Designing a minibinder against a 4-vinyl reductase domain protein

A site that mixes oily and charged side chains poses a chemical problem: a binder must shield the nonpolar surface from water without burying polar groups that have no partner. Such a site, built mostly from helices, occurs on the 4-vinyl reductase 4VR domain-containing protein from unclassified Deltaproteobacteria, the target of this 66-residue minibinder. All structures and binding outcomes here are computed, not measured.

Target sequence: MKPRTELDVSSEDHQKAFTETSFLLEILTKTIGNVVGRSAPSLGVNAGRQMAKRMPIYLKDPELPEVLAAIANQMKAGFEIEYVCDETGAELSINRCTIREVCQNRGLALGEQTCTMFHYYLAGIAAELHGCATRPGDAAVGEECKFRLTSGRRLR

Starting binder: SKIEKISDKIVDILENSKGGNPKVKAEVMDIAADLIKEVQDDGDDDDDAEKVVEAVFMIFFYFFSF

Here is the predicted structure of the unmutated complex.
């Protein structure tokens, strides 16, 4: 396993790039949240599906745990995603989340449009890789980003 | 639109770049500053919003992957 230090980058350079990117996300999320006709869920899902099509991740007839493992690995530098799968989907816990840090640094409410958009983004990636409908549930109230992904029927 | 063009440029640069290149990261951040300004001036179009969100998450993917 590669050392995490390289994926976290040096502290000063990572923090500067993180701060600028986080400010961009805050501004864009606020602007998008005011757009008539589309919502953060729709924008997130569409972005996730597009990302999954661009990823060099090719899974042959995968089950949900394999899909989530691939997502967690791809995003591990900025997001610590844990999951427990069952017959209807998975419980996700995002223990380290750059989006959560942005919300805290900018005084935005946790679980608002920014977090909702990100959870639908993850659902969009999962749906594209898994080949099944995937919908996020509401995030649990609290400090952690915990929510359920409900997987639809496998329709291969 | 100008927002769409800037967003597409960010995506194109990141799709054609390997991770960890500091020149690419610096170039993308300069372009992102232009995007912020354009969105602040006029960012209400649904199509533009979709492109902006796509570009932003592409930046996160590139900067925080592997």
């Amino acid at each position: 396993m590669k050392p995490r230090t390289e994926l976290d980058v040096s502290s000063e350079d990572h923090q500067k790039a993180f701060t600028e990117t986080s400010f961009l996300l805050e501004i864009l999320t606020k602007t998008i949240g005011n757009v008539v006709g589309r919502s953060a869920p729709s924008l997130g899902v569409n972005a996730g599906r597009q990302m999954a099509k661009r990823m060099p991740i090719y899974l042959k007839d995968p089950e949900l745990p394999e899909v989530l493992a691939a997502i967690a690995n791809q995003m591990k530098a900025g997001f610590e995603i844990e999951y427990v799968c069952d017959e209807t989907g998975a419980e996700l816990s995002i223990n380290r989340c750059t989006i959560r840090e942005v919300c805290q640094n900018r005084g935005l409410a946790l679980g608002e449009q920014t977090c909702t958009m990100f959870h639908y983004y993850l659902a969009g990636i999962a749906a594209e890789l898994h080949g099944c409908a995937t919908r996020p549930g509401d995030a649990a109230v609290g400090e952690e980003c915990k929510f359920r992904l409900t997987s639809g029927r496998r329709l291969r | 639109s100008k927002i769409e063009k800037i967003s597409d440029k960010i995506v194109d640069i990141l799709e054609n770049s390997k991770g960890g290149n500091p020149k690419v990261k610096a170039e993308v951040m300069d372009i992102a500053a232009d995007l912020i300004k354009e969105v602040q001036d006029d960012g209400d179009d649904d199509d533009d919003a979709e492109k902006v969100v796509e570009a932003v998450f592409m930046i996160f993917f590139y900067f925080f992957s592997f």

Each mutant is made from the baseline, the best design so far, and compared with it. Substitutions are always in the binder.

Q: Where does the K25Y mutant stand relative to the starting baseline?

A: Ahead in predicted binding. K25, on the binder's second helix, has no stable target contact, whereas tyrosine rests against target A17, plausibly because a flat ring covers a small nonpolar patch well. The pose also shifts: binder P22 meets target V9, and binder D46 leaves target R38, among other changes. K25Y is carried forward.

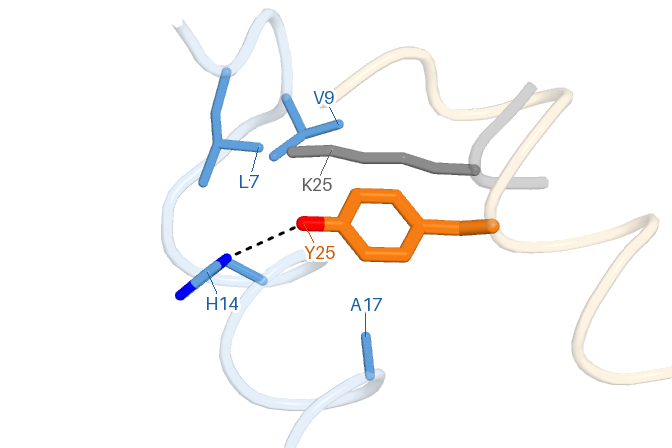
K25Y, with the old side chain in gray, the new one in orange, and target L7, V9, H14 and A17 in blue. Here and below, any dashes link polar atoms that lie close in one sampled model; the discussion ignores those that don't recur across predictions.

Q: Is the E54R mutant worse at binding than the baseline?

A: Yes, it is predicted to be worse. Binder E54, on the third helix, lies against target A47 and Q50 and forms a salt bridge with target R54. Arginine keeps the packing but loses the bridge, probably turning attraction into repulsion.

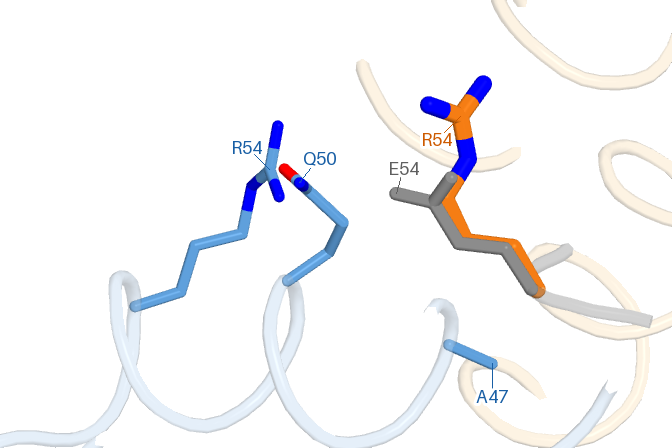
E54R beside target A47, Q50 and R54.

Q: Is S65Q a neutral change for binding?

A: No, it is modelled as detrimental. Serine, at the end of the binder's third helix, touches target F79. Glutamine trades this for a hydrogen bond from its backbone to target Q74, while binder F57 and F60 lose target L25 and F18, respectively. The longer side chain may unsettle the helix.

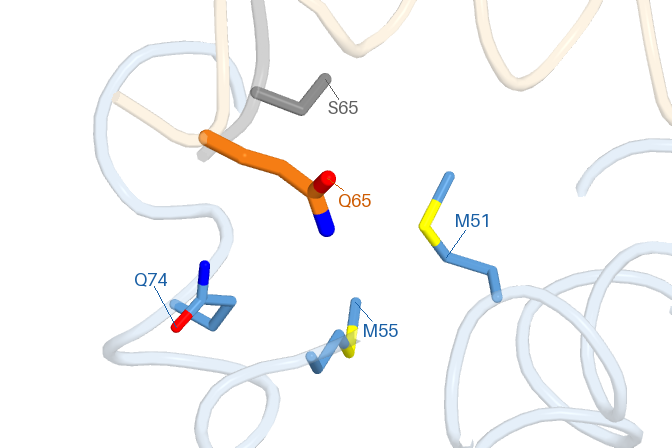
S65Q near target M51, M55 and Q74, with the old binder laid onto the new pose.

Q: Imagine the baseline with only E54K+F60I changed. How would its affinity compare?

A: Predicted affinity is far lower, and no reliable bound arrangement emerges. The substitutions remove both the acid paired with target R54 and a third-helix ring seated among target F18, T21, L25, T98, I99 and V102. Either loss could matter, and this mutant cannot separate them.

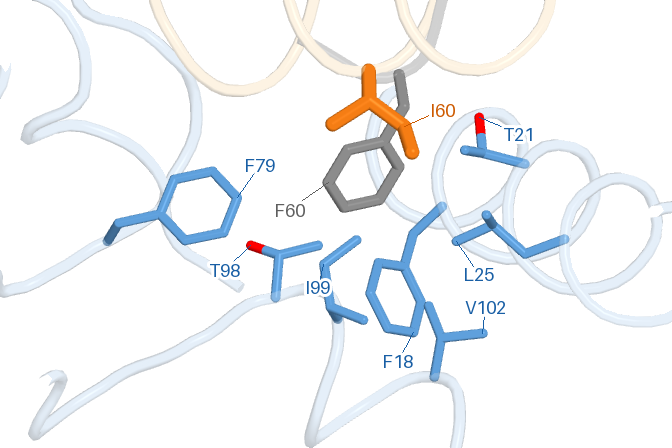
F60I among target F18, T21, L25, I99 and V102.

Q: Where does P22L+V53I stand against the baseline?

A: Far ahead in computed binding. On the third helix, binder V53 touches target L43 and M117; isoleucine keeps both and also reaches target I32 and A47, suggesting that its extra carbon fills spare nonpolar space. On the second helix, leucine keeps proline's contact with target V9 but drops D8. Binder Y25 also gains a hydrogen bond to target T21. Neither substitution can be credited alone, and both join the baseline.

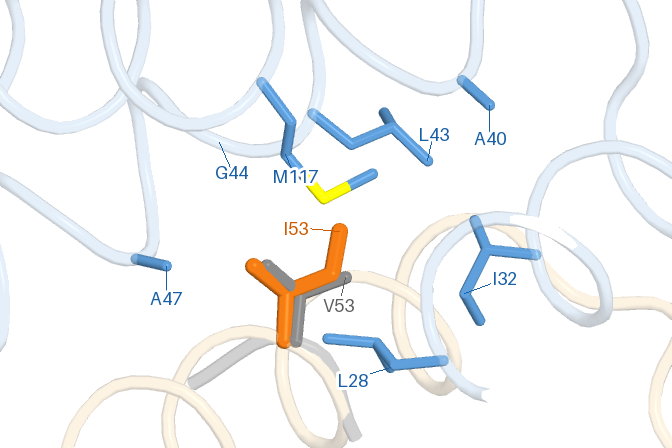
V53I amid target I32, L43, A47 and M117.

Q: Does the L22I mutant bind less well than the baseline?

A: Yes, its modelled binding is weaker. Both isomers touch target V9, but binder Q40 loses its packing with target T31, and binder F57 with target L28. The local contact does not explain the result.

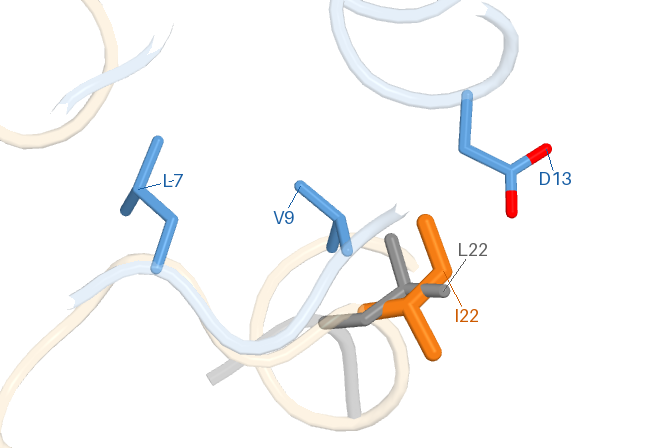
L22I beside target L7, V9 and D13.

Q: As far as binding goes, is L14F neutral?

A: No, it is predicted to be detrimental. Neither side chain at this first-helix position holds a lasting target contact. Elsewhere, binder I53 gains target L28 and binder V52 loses target I32, an exchange that offers no clear cause.

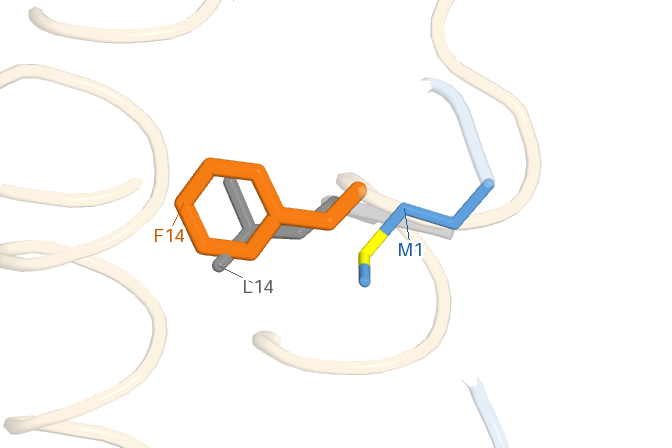
L14F shown with target M1.

Q: Suppose the only difference from the baseline is F60I. How would affinity compare?

A: It is expected to be far lower. Of the pocket that surrounds binder F60, isoleucine retains only target L25 and I99, giving up F18, T21, T98 and V102. Being hydrophobic is apparently not enough without the ring's reach and breadth.

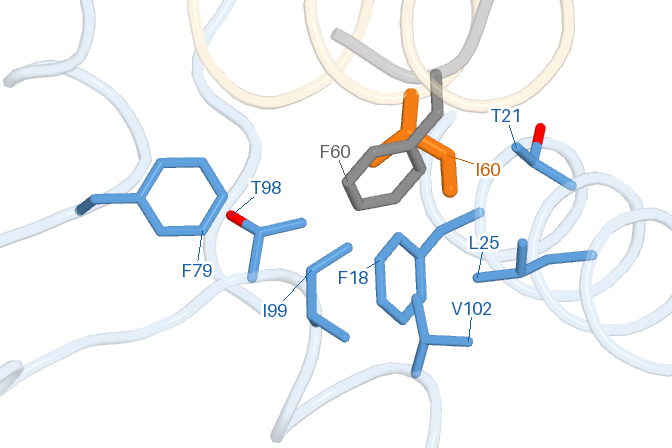
F60I with target F18, T21, L25, T98, I99 and V102.

Q: How does I53K place relative to the baseline?

A: Far behind in predicted binding. Isoleucine sits among target I32, L43, A47 and M117, whereas the lysine mutant cannot be positioned with confidence. Burying a charge among these nonpolar residues is the likely cost.

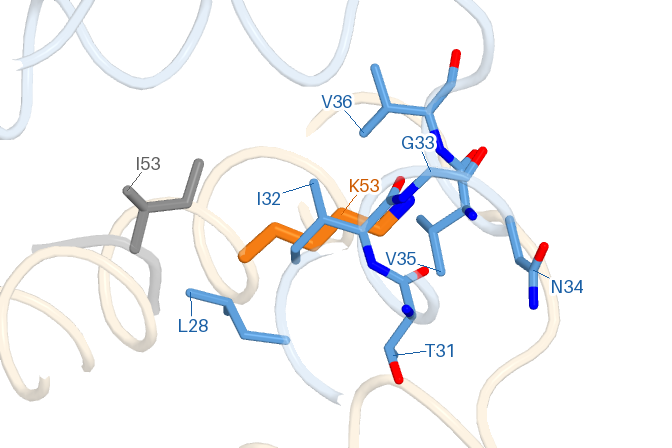
The I53K mutant laid onto the earlier design's pose, near target L28, T31, I32 and V36.

Q: Is F60M worse for binding than the baseline?

A: Yes, far worse in the prediction. Methionine touches only target T21 in the pocket that phenylalanine spans, and binder S65 loses a backbone hydrogen bond with target G78. A flexible chain seems a poor replacement for a rigid ring here.

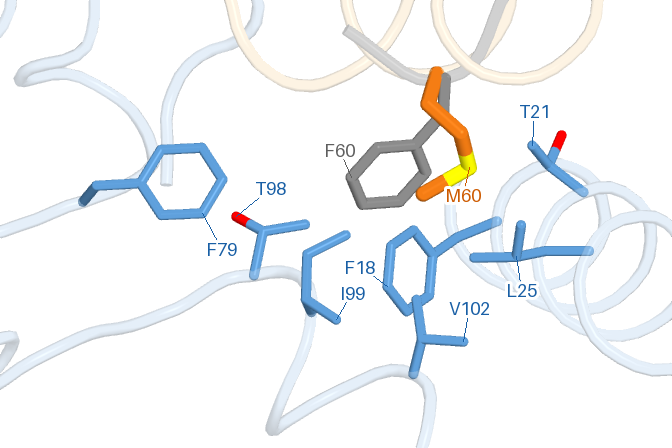
F60M among target F18, T21, L25, I99 and V102.

Q: Is F66V a neutral substitution?

A: No, it is computed to be highly detrimental. F66, the binder's last residue, nestles against target M51, M55, Q74 and M75 and makes a backbone hydrogen bond with target E6. Valine touches only target M1 and Q74 and loses that bond. It is probably too short for this methionine cluster, a type of surface that suits aromatic rings.

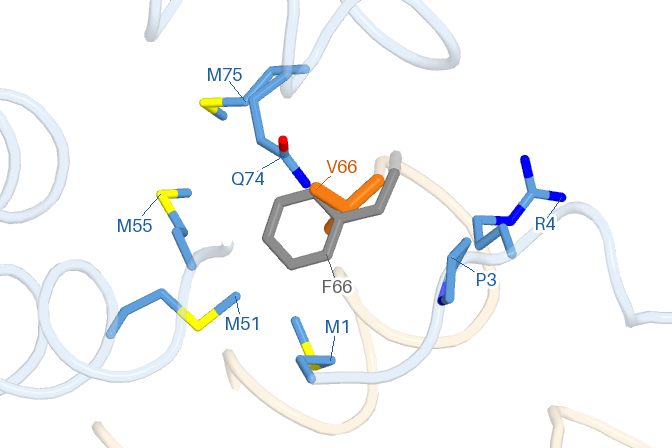
F66V near target M1, M51, M55, Q74 and M75.

Q: Picture the baseline carrying just I59A. What happens to affinity?

A: Modelled affinity is lower. Binder I59, on the third helix, only grazes target L24, and alanine makes no persistent contact. Binder V52 also loses target I32, so isoleucine's bulk may support the interface indirectly.

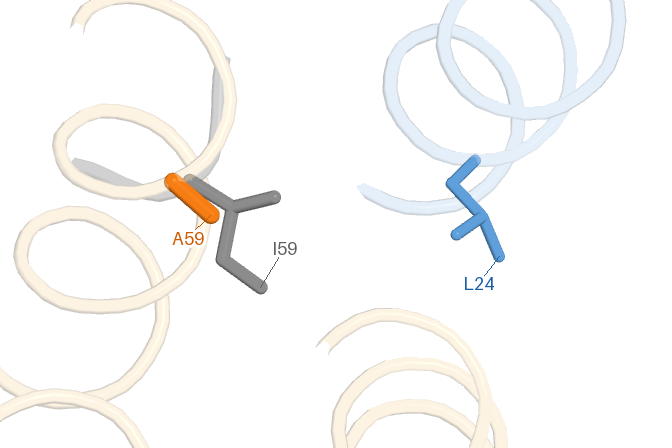
I59A beside target L24.

Q: Where does F57M stand relative to the baseline?

A: Far behind in computed binding. Binder F57 extends from the third helix to target L25, L28, M117, F118 and Y121. Methionine yields no dependable model of the complex, so the cause is uncertain, but this partly aromatic pocket may need a ring to fill it.

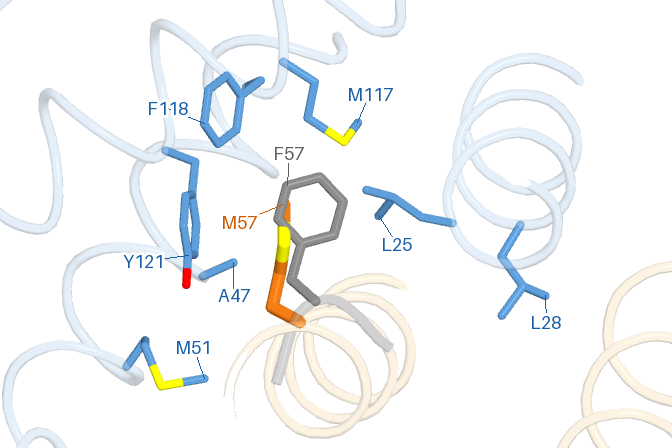
F57M among target L25, L28, M117, F118 and Y121.

Q: Does F60Y+F66N bind less well than the baseline?

A: Yes, it is predicted to bind far less well. Tyrosine hydrogen-bonds to the backbone of target T21, but its packing shrinks to T21 and I99. Asparagine leaves the target's methionine cluster and merely brushes D8. The pose shifts, and binder Y25 loses its hydrogen bond to target T21. Added polarity may suit neither pocket, though each substitution's share is unknown.

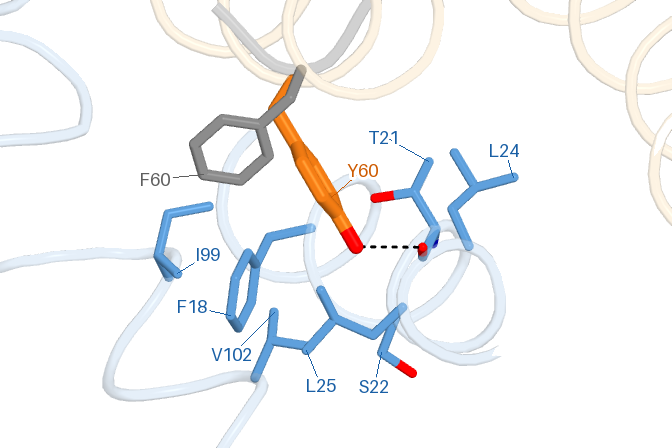
F60Y with target F18, T21, L25 and I99.

Q: Is F60K+F66W neutral for binding?

A: No, it is modelled as severely detrimental, with no trustworthy placement of the binder. Lysine would bring a charge into the largely nonpolar pocket around target L25 and I99, and tryptophan might crowd target M51 and M55. Neither effect is isolated.

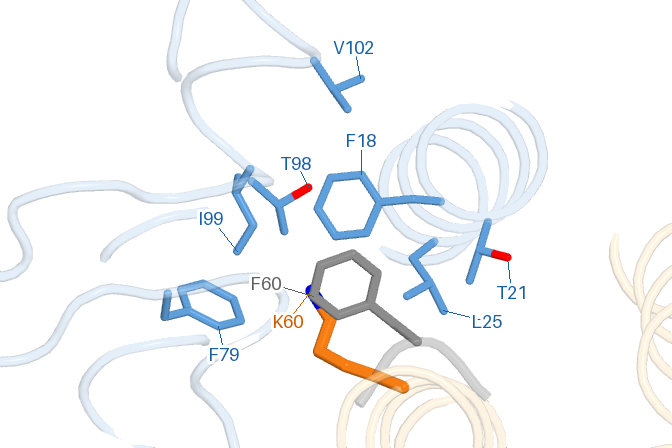
F60K amid target F18, T21, L25, I99 and V102.

Q: Imagine a binder differing from the baseline only by Q40H. How would its affinity compare?

A: Predicted affinity is higher. Binder Q40, on the second helix, touches and hydrogen-bonds to target T31, while histidine has no consistent contact. Elsewhere, hydrogen bonds appear from the backbones of binder K18 and Y62 to target K2 and E6, respectively. These may contribute, but the local contacts do not explain the gain. Q40H is carried forward.

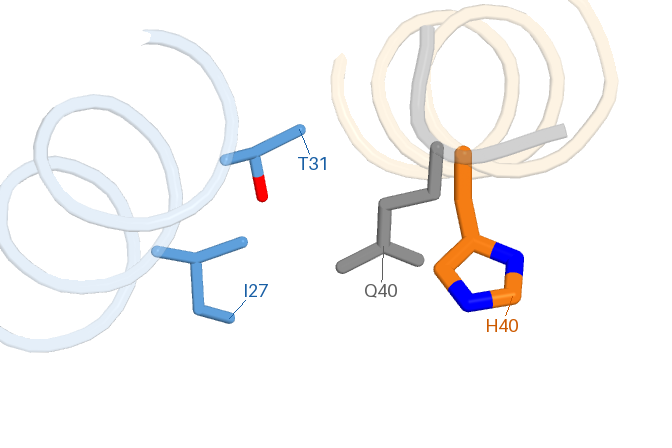
Q40H beside target I27 and T31.

Q: Where does I59V+F61Y place against the baseline?

A: Far behind in modelled binding. Binder F61, on the third helix, sits among target M75, F79, I99, F118 and Y121; tyrosine lies instead against target R4, M51 and M55, perhaps because its hydroxyl is costly to bury. Valine keeps a faint contact with target T21 but loses L24. The ring's relocation looks like the larger disturbance, though neither substitution is tested alone.

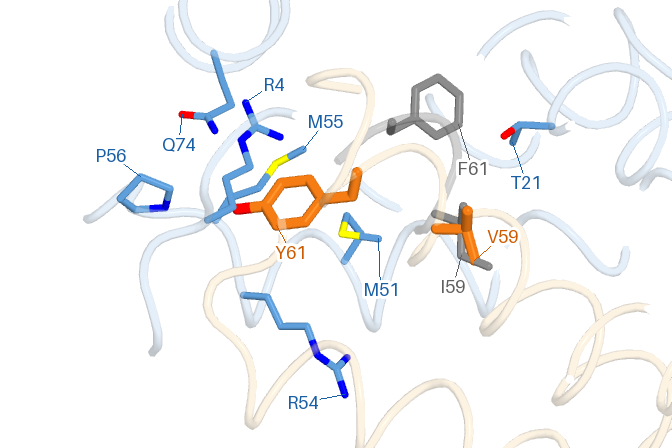
I59V+F61Y with target R4, T21, M51 and M55.

Q: Is the M29Q+E50T mutant worse at binding than the baseline?

A: Yes, it is predicted to be far worse, and its bound position is uncertain. In the baseline, M29 on the binder's second helix covers target E20 and L24, while E50 on the third touches target L43 and hydrogen-bonds to N46. Glutamine may be too polar, threonine too short, or both.

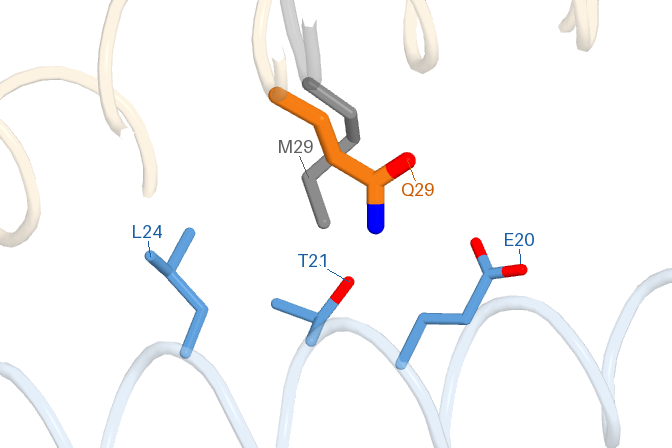
M29Q near target E20, T21 and L24, with the mutant laid onto the earlier design's pose.

The best design overall carries P22L+K25Y+Q40H+V53I. It is predicted to bind far better than the start, and its interface is modelled with confidence.

Final binder: SKIEKISDKIVDILENSKGGNLKVYAEVMDIAADLIKEVHDDGDDDDDAEKVIEAVFMIFFYFFSF

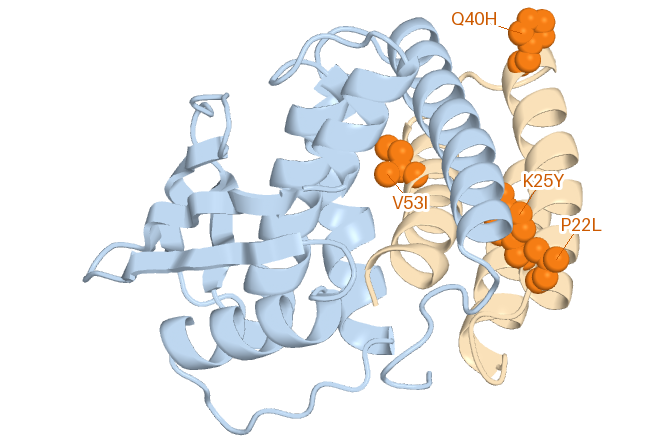
The whole final complex, with the target in pale blue, the binder in pale orange, and side chains that differ from the start as orange spheres.

Against this target, the predictions favor a nonpolar, ring-rich face along the binder's third helix and tail. Binder F57, F60 and F61 fill adjoining pockets, F66 covers the target's methionine cluster, and I53 sits between target I32 and L43. Around that core, they favor glutamate at binder position 54 opposite target R54, tyrosine at 25, leucine over isoleucine at 22, isoleucine over alanine at 59, and a small serine at 65. Binder L14 and H40 are preferred for unclear reasons, and M29 and E50 are best kept, although, like F61, they are only changed in combination. The predictions argue against shrinking the core rings, putting charged or polar groups into the oily pockets, and facing target R54 with a positive charge.